# Tuning an antibody Fv against a bacterial dehydratase

The target was a 3-hydroxyacyl-[acyl-carrier-protein] dehydratase from Bacteroidota, an enzyme of fatty acid synthesis. The site was a patch of beta strands, the adjoining loops and a short stretch of helix, where nonpolar side chains lay among charged ones.

Target sequence: MKLNGDFYDLVASLPASAGVVYGFDVKLNPEHMIYKAHFPGYPVTPGVCLLQMAAELASIAENRLLEAHIVKNMKFTDVVSPERDTRLTFIFTSRVPVEGTGVKVQGEIIETGCPERVFSKFSLTLTDRNF

Starting heavy and light variable domains: VH: EVQLLESGPGLVKPSQTLSLTCTVSGGSISIKYLSWSWIRQHPGKGLEWIGYIYSSGNTSYNPSLKSRVAMSVDTSKNQFSLTLSSVTAADTAVYYCARLNQLFLWFDIWGQGTLVTVSS VL: DIQMTQSPSSLSASVGDRVTIACRASQSIGNYLNWYQQKPGKAPKLLIYAADVLQSGVPSRFSGSGSGTDFTLTISSVRPEDFATYFCQQYLQEPFTFGQGTKVDIK

Backbone model:
Amino acid sequence: MKLNGDFYDLVASLPASAGVVYGFDVKLNPEHMIYKAHFPGYPVTPGVCLLQMAAELASIAENRLLEAHIVKNMKFTDVVSPERDTRLTFIFTSRVPVEGTGVKVQGEIIETGCPERVFSKFSLTLTDRNF
Amino acid sequence: EVQLLESGPGLVKPSQTLSLTCTVSGGSISIKYLSWSWIRQHPGKGLEWIGYIYSSGNTSYNPSLKSRVAMSVDTSKNQFSLTLSSVTAADTAVYYCARLNQLFLWFDIWGQGTLVTVSS
Amino acid sequence: DIQMTQSPSSLSASVGDRVTIACRASQSIGNYLNWYQQKPGKAPKLLIYAADVLQSGVPSRFSGSGSGTDFTLTISSVRPEDFATYFCQQYLQEPFTFGQGTKVDIK
Repeated sequence: MKLNGDFYDLVASLPASAGVVYGFDVKLNPEHMIYKAHFPGYPVTPGVCLLQMAAELASIAENRLLEAHIVKNMKFTDVVSPERDTRLTFIFTSRVPVEGTGVKVQGEIIETGCPERVFSKFSLTLTDRNF
Repeated sequence: EVQLLESGPGLVKPSQTLSLTCTVSGGSISIKYLSWSWIRQHPGKGLEWIGYIYSSGNTSYNPSLKSRVAMSVDTSKNQFSLTLSSVTAADTAVYYCARLNQLFLWFDIWGQGTLVTVSS
Repeated sequence: DIQMTQSPSSLSASVGDRVTIACRASQSIGNYLNWYQQKPGKAPKLLIYAADVLQSGVPSRFSGSGSGTDFTLTISSVRPEDFATYFCQQYLQEPFTFGQGTKVDIK
């Protein structure tokens, strides 16, 4: 499932001087059907959507079609409300190649402009969609 | 709400050291991806970035001022400081402290500014 | 150092006018440009980052455009609260440098 351009839009890439491996400023679509179908009345961003966004953004940065193979750890430390939290920054703090054409990434999701507000920390193994 | 406030003498004699402190309130100085900056505005001119400091003590300075500038941080007081040595009339300016977002490289929260006049 | 040059240095506008401010970098800076508003006696306030992205809480009458060396801040319909000085700032590399400012006065 592709969420980029539908569930969220990429607003900007972080500059190389930011001292992270790579990072992205994104804007959620609060009117998206996922919010109406999953949580009518109390909309929250599903954790599986945040995971898929991380994989899609890593695919952009790696210039590869990557998918989440192993979720080693993904902690949700605050709720992403589409009513107040439409701007997120995905920060990738490490990348390590692994055997079999994969990459391990670690990162976090923060409120754009407010890095003390952390929504999630993740550690994922991503693999090419080779066939 | 995070607020920054500059303090220090408003008048400094030529050849002396200008010394300023910025107090951070409403939030911690020790936040990941944030650094703490000094920026000055000369009369009738634009803004000049002086430097920044992380809560770890790591610094970066404008090369034009590097030989005369030192910055420090005191995390227990939630403060950071600037010294500028061997001042001249050319150092007369409004001095701002500002929070630098190191991810986007913008200065998103500024103090009110303090005028420092260098005069005999 | 990357030099930032703004034009005009000042302009006069009536409420409702469209205002355009130019910023030119001495070398290509991609889209690594911020815009600030400074009212008299006050500190600058961030309006726009990455050349064209509005900061949260900034009215939609403000917009930014450009890339490389030539950038524009536009106010589509000036309001009384918009009379201020506007600065561009590059962040491609240190030292971070600012334009000299453009003062927007009431006509």

Residues are numbered sequentially along each chain, not by an antibody scheme, and binder residues are marked heavy or light. Every structure here was modelled, and every effect reflects a computed score for the interface rather than a measurement. Each candidate was built from the parent, the best design up to that point, and compared with it.

## Around target G113 and P15

The first candidate was heavy N101R/light Y32K. Heavy N101, in CDR3, had grazed target G113 and P115, while light Y32, in CDR1, had rested on target P15. The pair was predicted to bind far worse and was dropped. No reliable pose emerged. Two long, positively charged side chains may have fitted poorly against proline and glycine, though neither was tested alone.

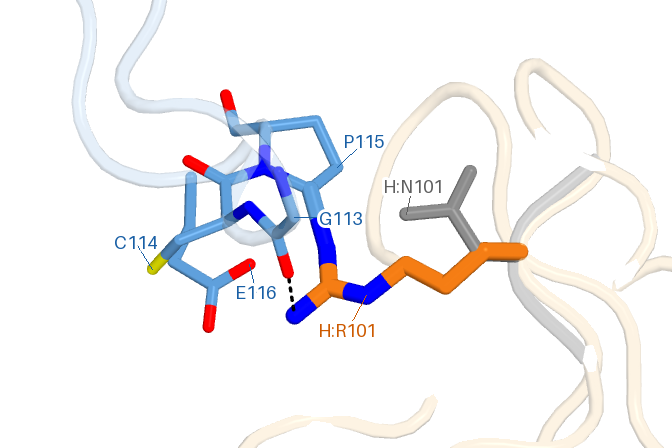
Heavy N101R beside target G113, C114, P115 and E116, with the old side chain in gray, the new one in orange and target residues in blue. These views use one predicted model apiece and draw its polar contacts as dashes; a bond that most other predictions lack is treated as absent in the text.

Heavy Y54E/light Q55K altered CDR2 of each chain, at positions with no consistent contact with the target. This candidate was superior by the score and became the parent. Neither new side chain settled against the target, so the contacts did not explain the gain.

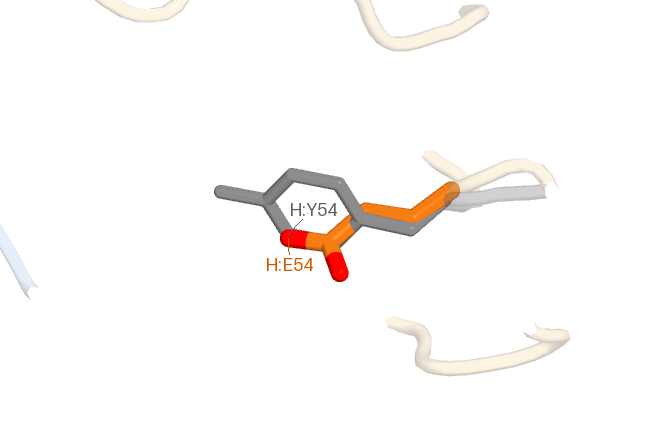
Heavy Y54E, with no target residue near enough to be drawn.

Heavy W106G removed a CDR3 tryptophan that had lain against target G113. The substitution was expected to reduce affinity sharply, and the parent was kept. The complex could no longer be modelled with confidence. Glycine takes away the whole ring and frees the backbone, so CDR3 may have lost support for its binding shape.

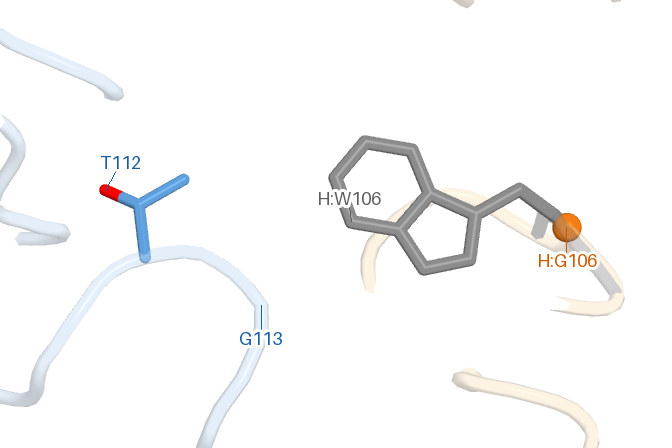
Heavy W106G near target T112 and G113.

Light Y32E replaced the tyrosine on target P15 with an acid. It was predicted to bind better and was carried forward. The glutamate still lay against P15, and heavy L105 regained a contact with target S17 seen in the starting design. Contact with the proline evidently did not require a ring. No salt bridge appeared, so any benefit from the charge itself remained uncertain.

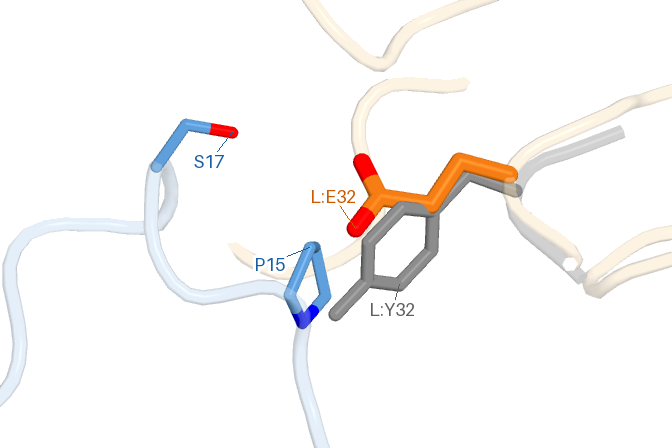
Light Y32E with target P15 and S17.

## The CDR3 leucines and heavy CDR1

In heavy L103H/light L92Q, both chains gave up a CDR3 leucine. Heavy L103 had nestled against target L14 and I91, whereas light L92 had only brushed target S17. The candidate was far inferior by the score and was set aside. It yielded no dependable pose. Placing a polar imidazole against aliphatic side chains was the likelier cause, although the glutamine may have contributed.

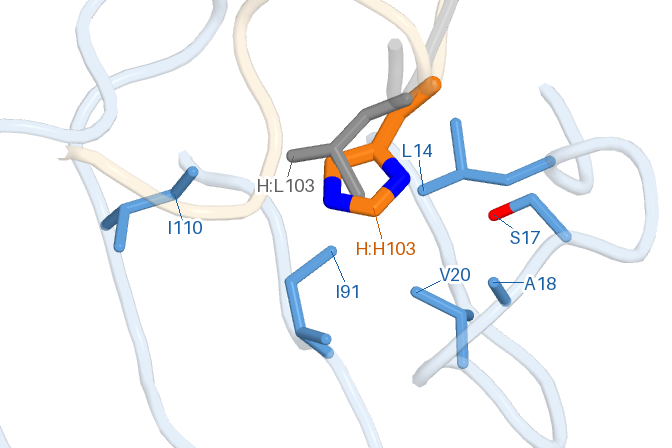
Heavy L103H among target L14, S17, A18, V20, I91 and I110.

Heavy L105Y/light K55Q changed a leucine that had touched target P15 and S17, and restored the original glutamine at a position without a lasting contact. Affinity was expected to fall, so the parent stayed. The tyrosine kept S17 but lost P15, and neighboring heavy F104 came away from target T89 and T112. The larger ring may have displaced the loop, but undoing part of an earlier gain could also have mattered.

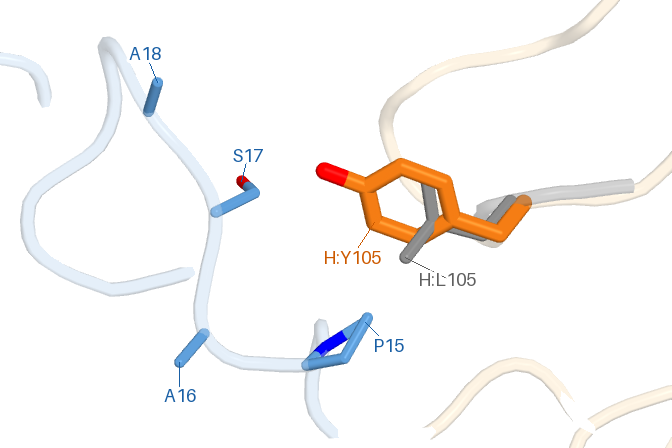
Heavy L105Y alongside target P15, A16, S17 and A18.

Heavy K32H/L34W lay in CDR1, where heavy K32 had formed a salt bridge with target E108 and heavy L34 had leaned on target P115. This pair was predicted to bind worse and was not retained. The tryptophan still met P115, but the histidine, shorter than lysine and mostly neutral, found no stable partner. Heavy Y33 lost its hydrogen bond to E108 and its contact with target I91, and heavy I31 left target E116. New contacts with target G113 and R87 apparently did not make up for the loosened CDR1.

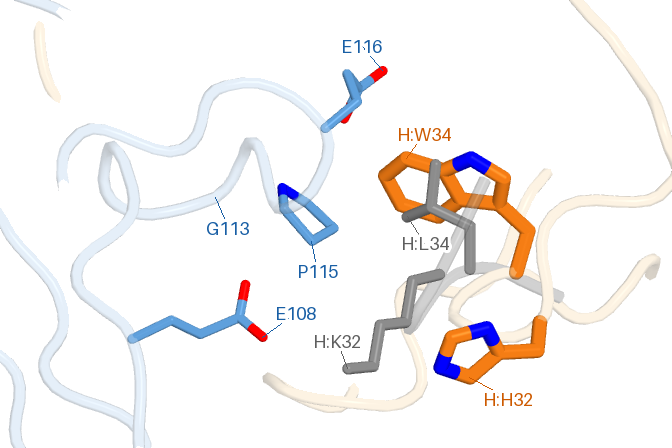
Heavy K32H/L34W with target E108, G113, P115 and E116.

Next came heavy I31K/light L54N. Heavy I31 had sat against target P115 and E116, and light L54, in CDR2, had been just within reach of target R87. The score placed this candidate far below the parent, which was kept. The lysine touched E116 but not P115, the asparagine remained marginal to R87, and heavy Y33 stopped packing against target E108. Heavy R99 did gain a salt bridge with E116, a reminder that a new ion pair need not improve a design. The lost packing may have outweighed it.

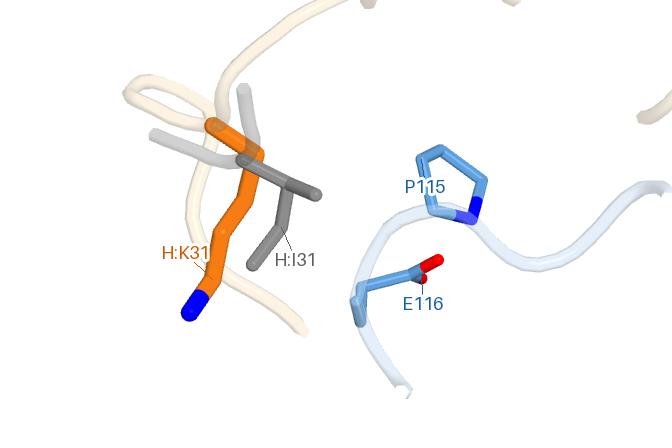
Heavy I31K next to target P115 and E116.

## The light chain at target P15 and V11

Light E32D shortened the acid lying on target P15 by one carbon. Predicted affinity was essentially unchanged, and glutamate stayed in the parent. The aspartate only skimmed P15, which suggested that close packing at this position mattered little when the side chain was acidic.

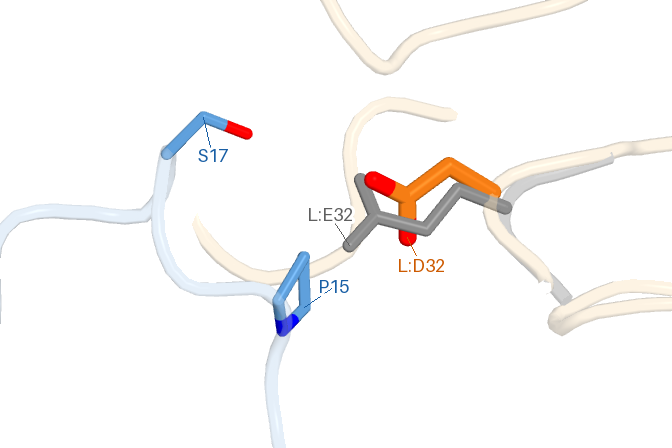
Light E32D with target P15 and S17.

Light V53T changed a CDR2 valine that had contacted target V11. The candidate was inferior by the score and was discarded. Threonine, nearly the same shape, preserved the contact but put a hydroxyl in place of a methyl. A nonpolar neighbor such as V11 probably could not repay that group for lost hydrogen bonds to water.

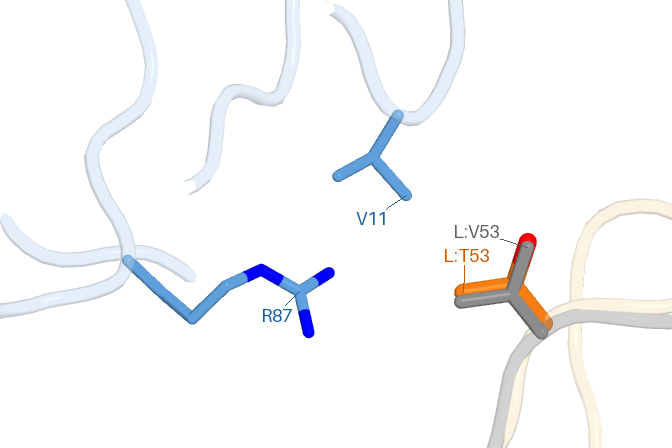
Light V53T near target V11 and R87.

## The aromatic residues of heavy CDR3

Heavy F104S/light V53F shrank one side chain and enlarged another. Heavy F104 had spanned target L14, D25, T89 and T112, while light V53 had met target V11. A large loss of affinity was predicted, and neither substitution was kept. With no trustworthy pose, the cause could only be inferred: serine may have left a cavity, phenylalanine may have crowded V11, or both.

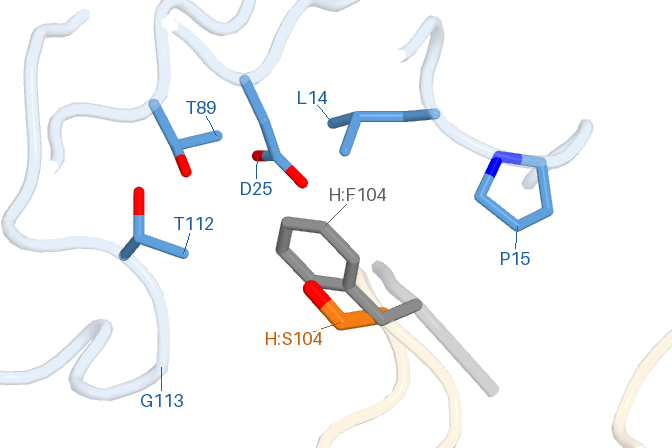
Heavy F104S among target L14, P15, D25, T89, T112 and G113.

Heavy L103F/F104Y enlarged adjacent residues, the leucine on target L14 and I91 and the phenylalanine reaching from L14 to target D25, T89 and T112. The pair was predicted to bind much worse, leaving the parent in place. The model again failed to settle on a pose. Because both positions bore on L14, there may have been too little room for the added bulk.

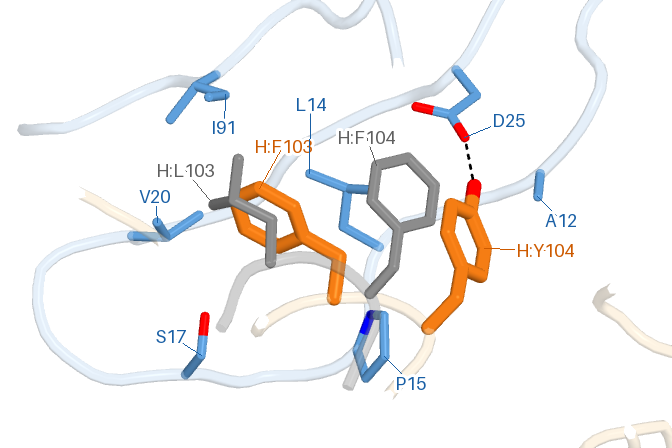
Heavy L103F/F104Y with target A12, L14, P15, S17, V20, D25 and I91.

Heavy W106Y/light L92T involved residues that, in this parent, only grazed target G113 and S17, respectively. By the score the candidate was greatly inferior, and it was rejected. The tyrosine still brushed G113, the threonine made no consistent contact, and heavy F104 lost target T89. These small shifts did not account for so large a drop. Together with the earlier glycine result, they suggested that tryptophan helped shape CDR3, although the light substitution could not be excluded.

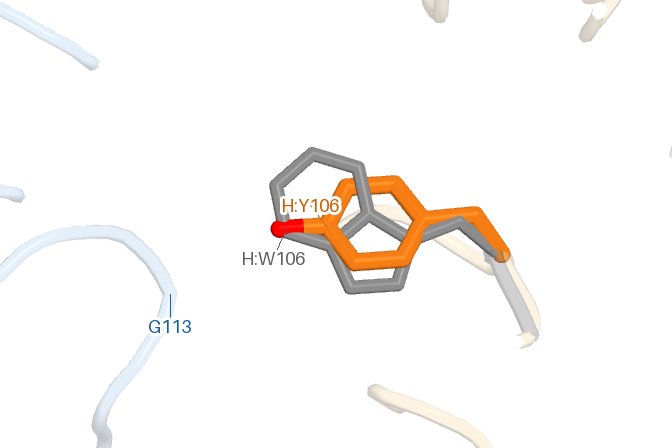
Heavy W106Y beside target G113.

Heavy N101D/F104H changed the asparagine at the edge of target G113 and P115, along with the phenylalanine on target L14, D25, T89 and T112. The combination was expected to enhance affinity and became the parent. The histidine gave up the threonines but stayed against L14 and D25, adding a hydrogen bond to D25. The aspartate only skimmed G113, while heavy R99 gained a hydrogen bond to that residue's backbone. Light Y49 now also packed on D25, and its hydrogen bond to target R87 gave way to one from the backbone of light L54. A compact ring with a hydrogen-bond donor plausibly suited a spot flanked by a leucine and an acid, but the substitutions were not separated.

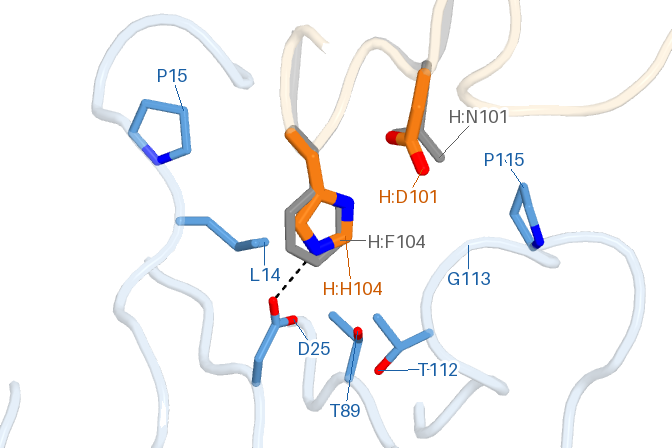
Heavy N101D/F104H with target L14, P15, D25, T89, T112, G113 and P115.

## What the target wants from a binder

That last candidate was the best overall. It carried heavy Y54E/N101D/F104H and light Y32E/Q55K, and was predicted to bind far better than the starting design, with a confidently modelled interface.

Final sequences: VH: EVQLLESGPGLVKPSQTLSLTCTVSGGSISIKYLSWSWIRQHPGKGLEWIGYIESSGNTSYNPSLKSRVAMSVDTSKNQFSLTLSSVTAADTAVYYCARLDQLHLWFDIWGQGTLVTVSS VL: DIQMTQSPSSLSASVGDRVTIACRASQSIGNELNWYQQKPGKAPKLLIYAADVLKSGVPSRFSGSGSGTDFTLTISSVRPEDFATYFCQQYLQEPFTFGQGTKVDIK

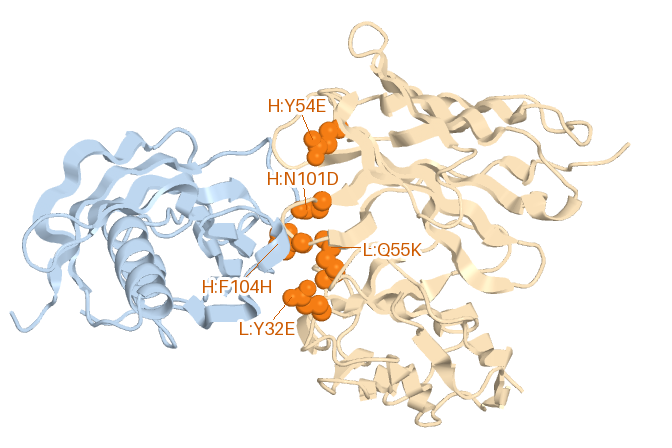
The whole final complex, with the target in pale blue, the binder in pale orange and side chains that differ from the start as orange spheres.

The predictions favored a closely fitted heavy CDR3: leucine at heavy 103 against target L14 and I91, a compact ring at heavy 104 able to hydrogen bond to target D25, leucine at heavy 105 by target S17, and tryptophan at heavy 106. In heavy CDR1 they favored K32 and Y33 as partners for target E108, with aliphatic I31 and L34 on target P115. On the light chain, Y49 bonded to D25, Y91 covered P15, valine suited target V11, and either acid served at light 32.

The predictions disfavored a hydroxyl at light 53 and removal of the ring at heavy 106. With less certainty, since the substitutions came in pairs, they also argued against polar or bulkier residues at heavy 103, a tiny residue at heavy 104, loss of the salt bridge to target E108, and new positive charges at heavy 31, heavy 101 or light 32.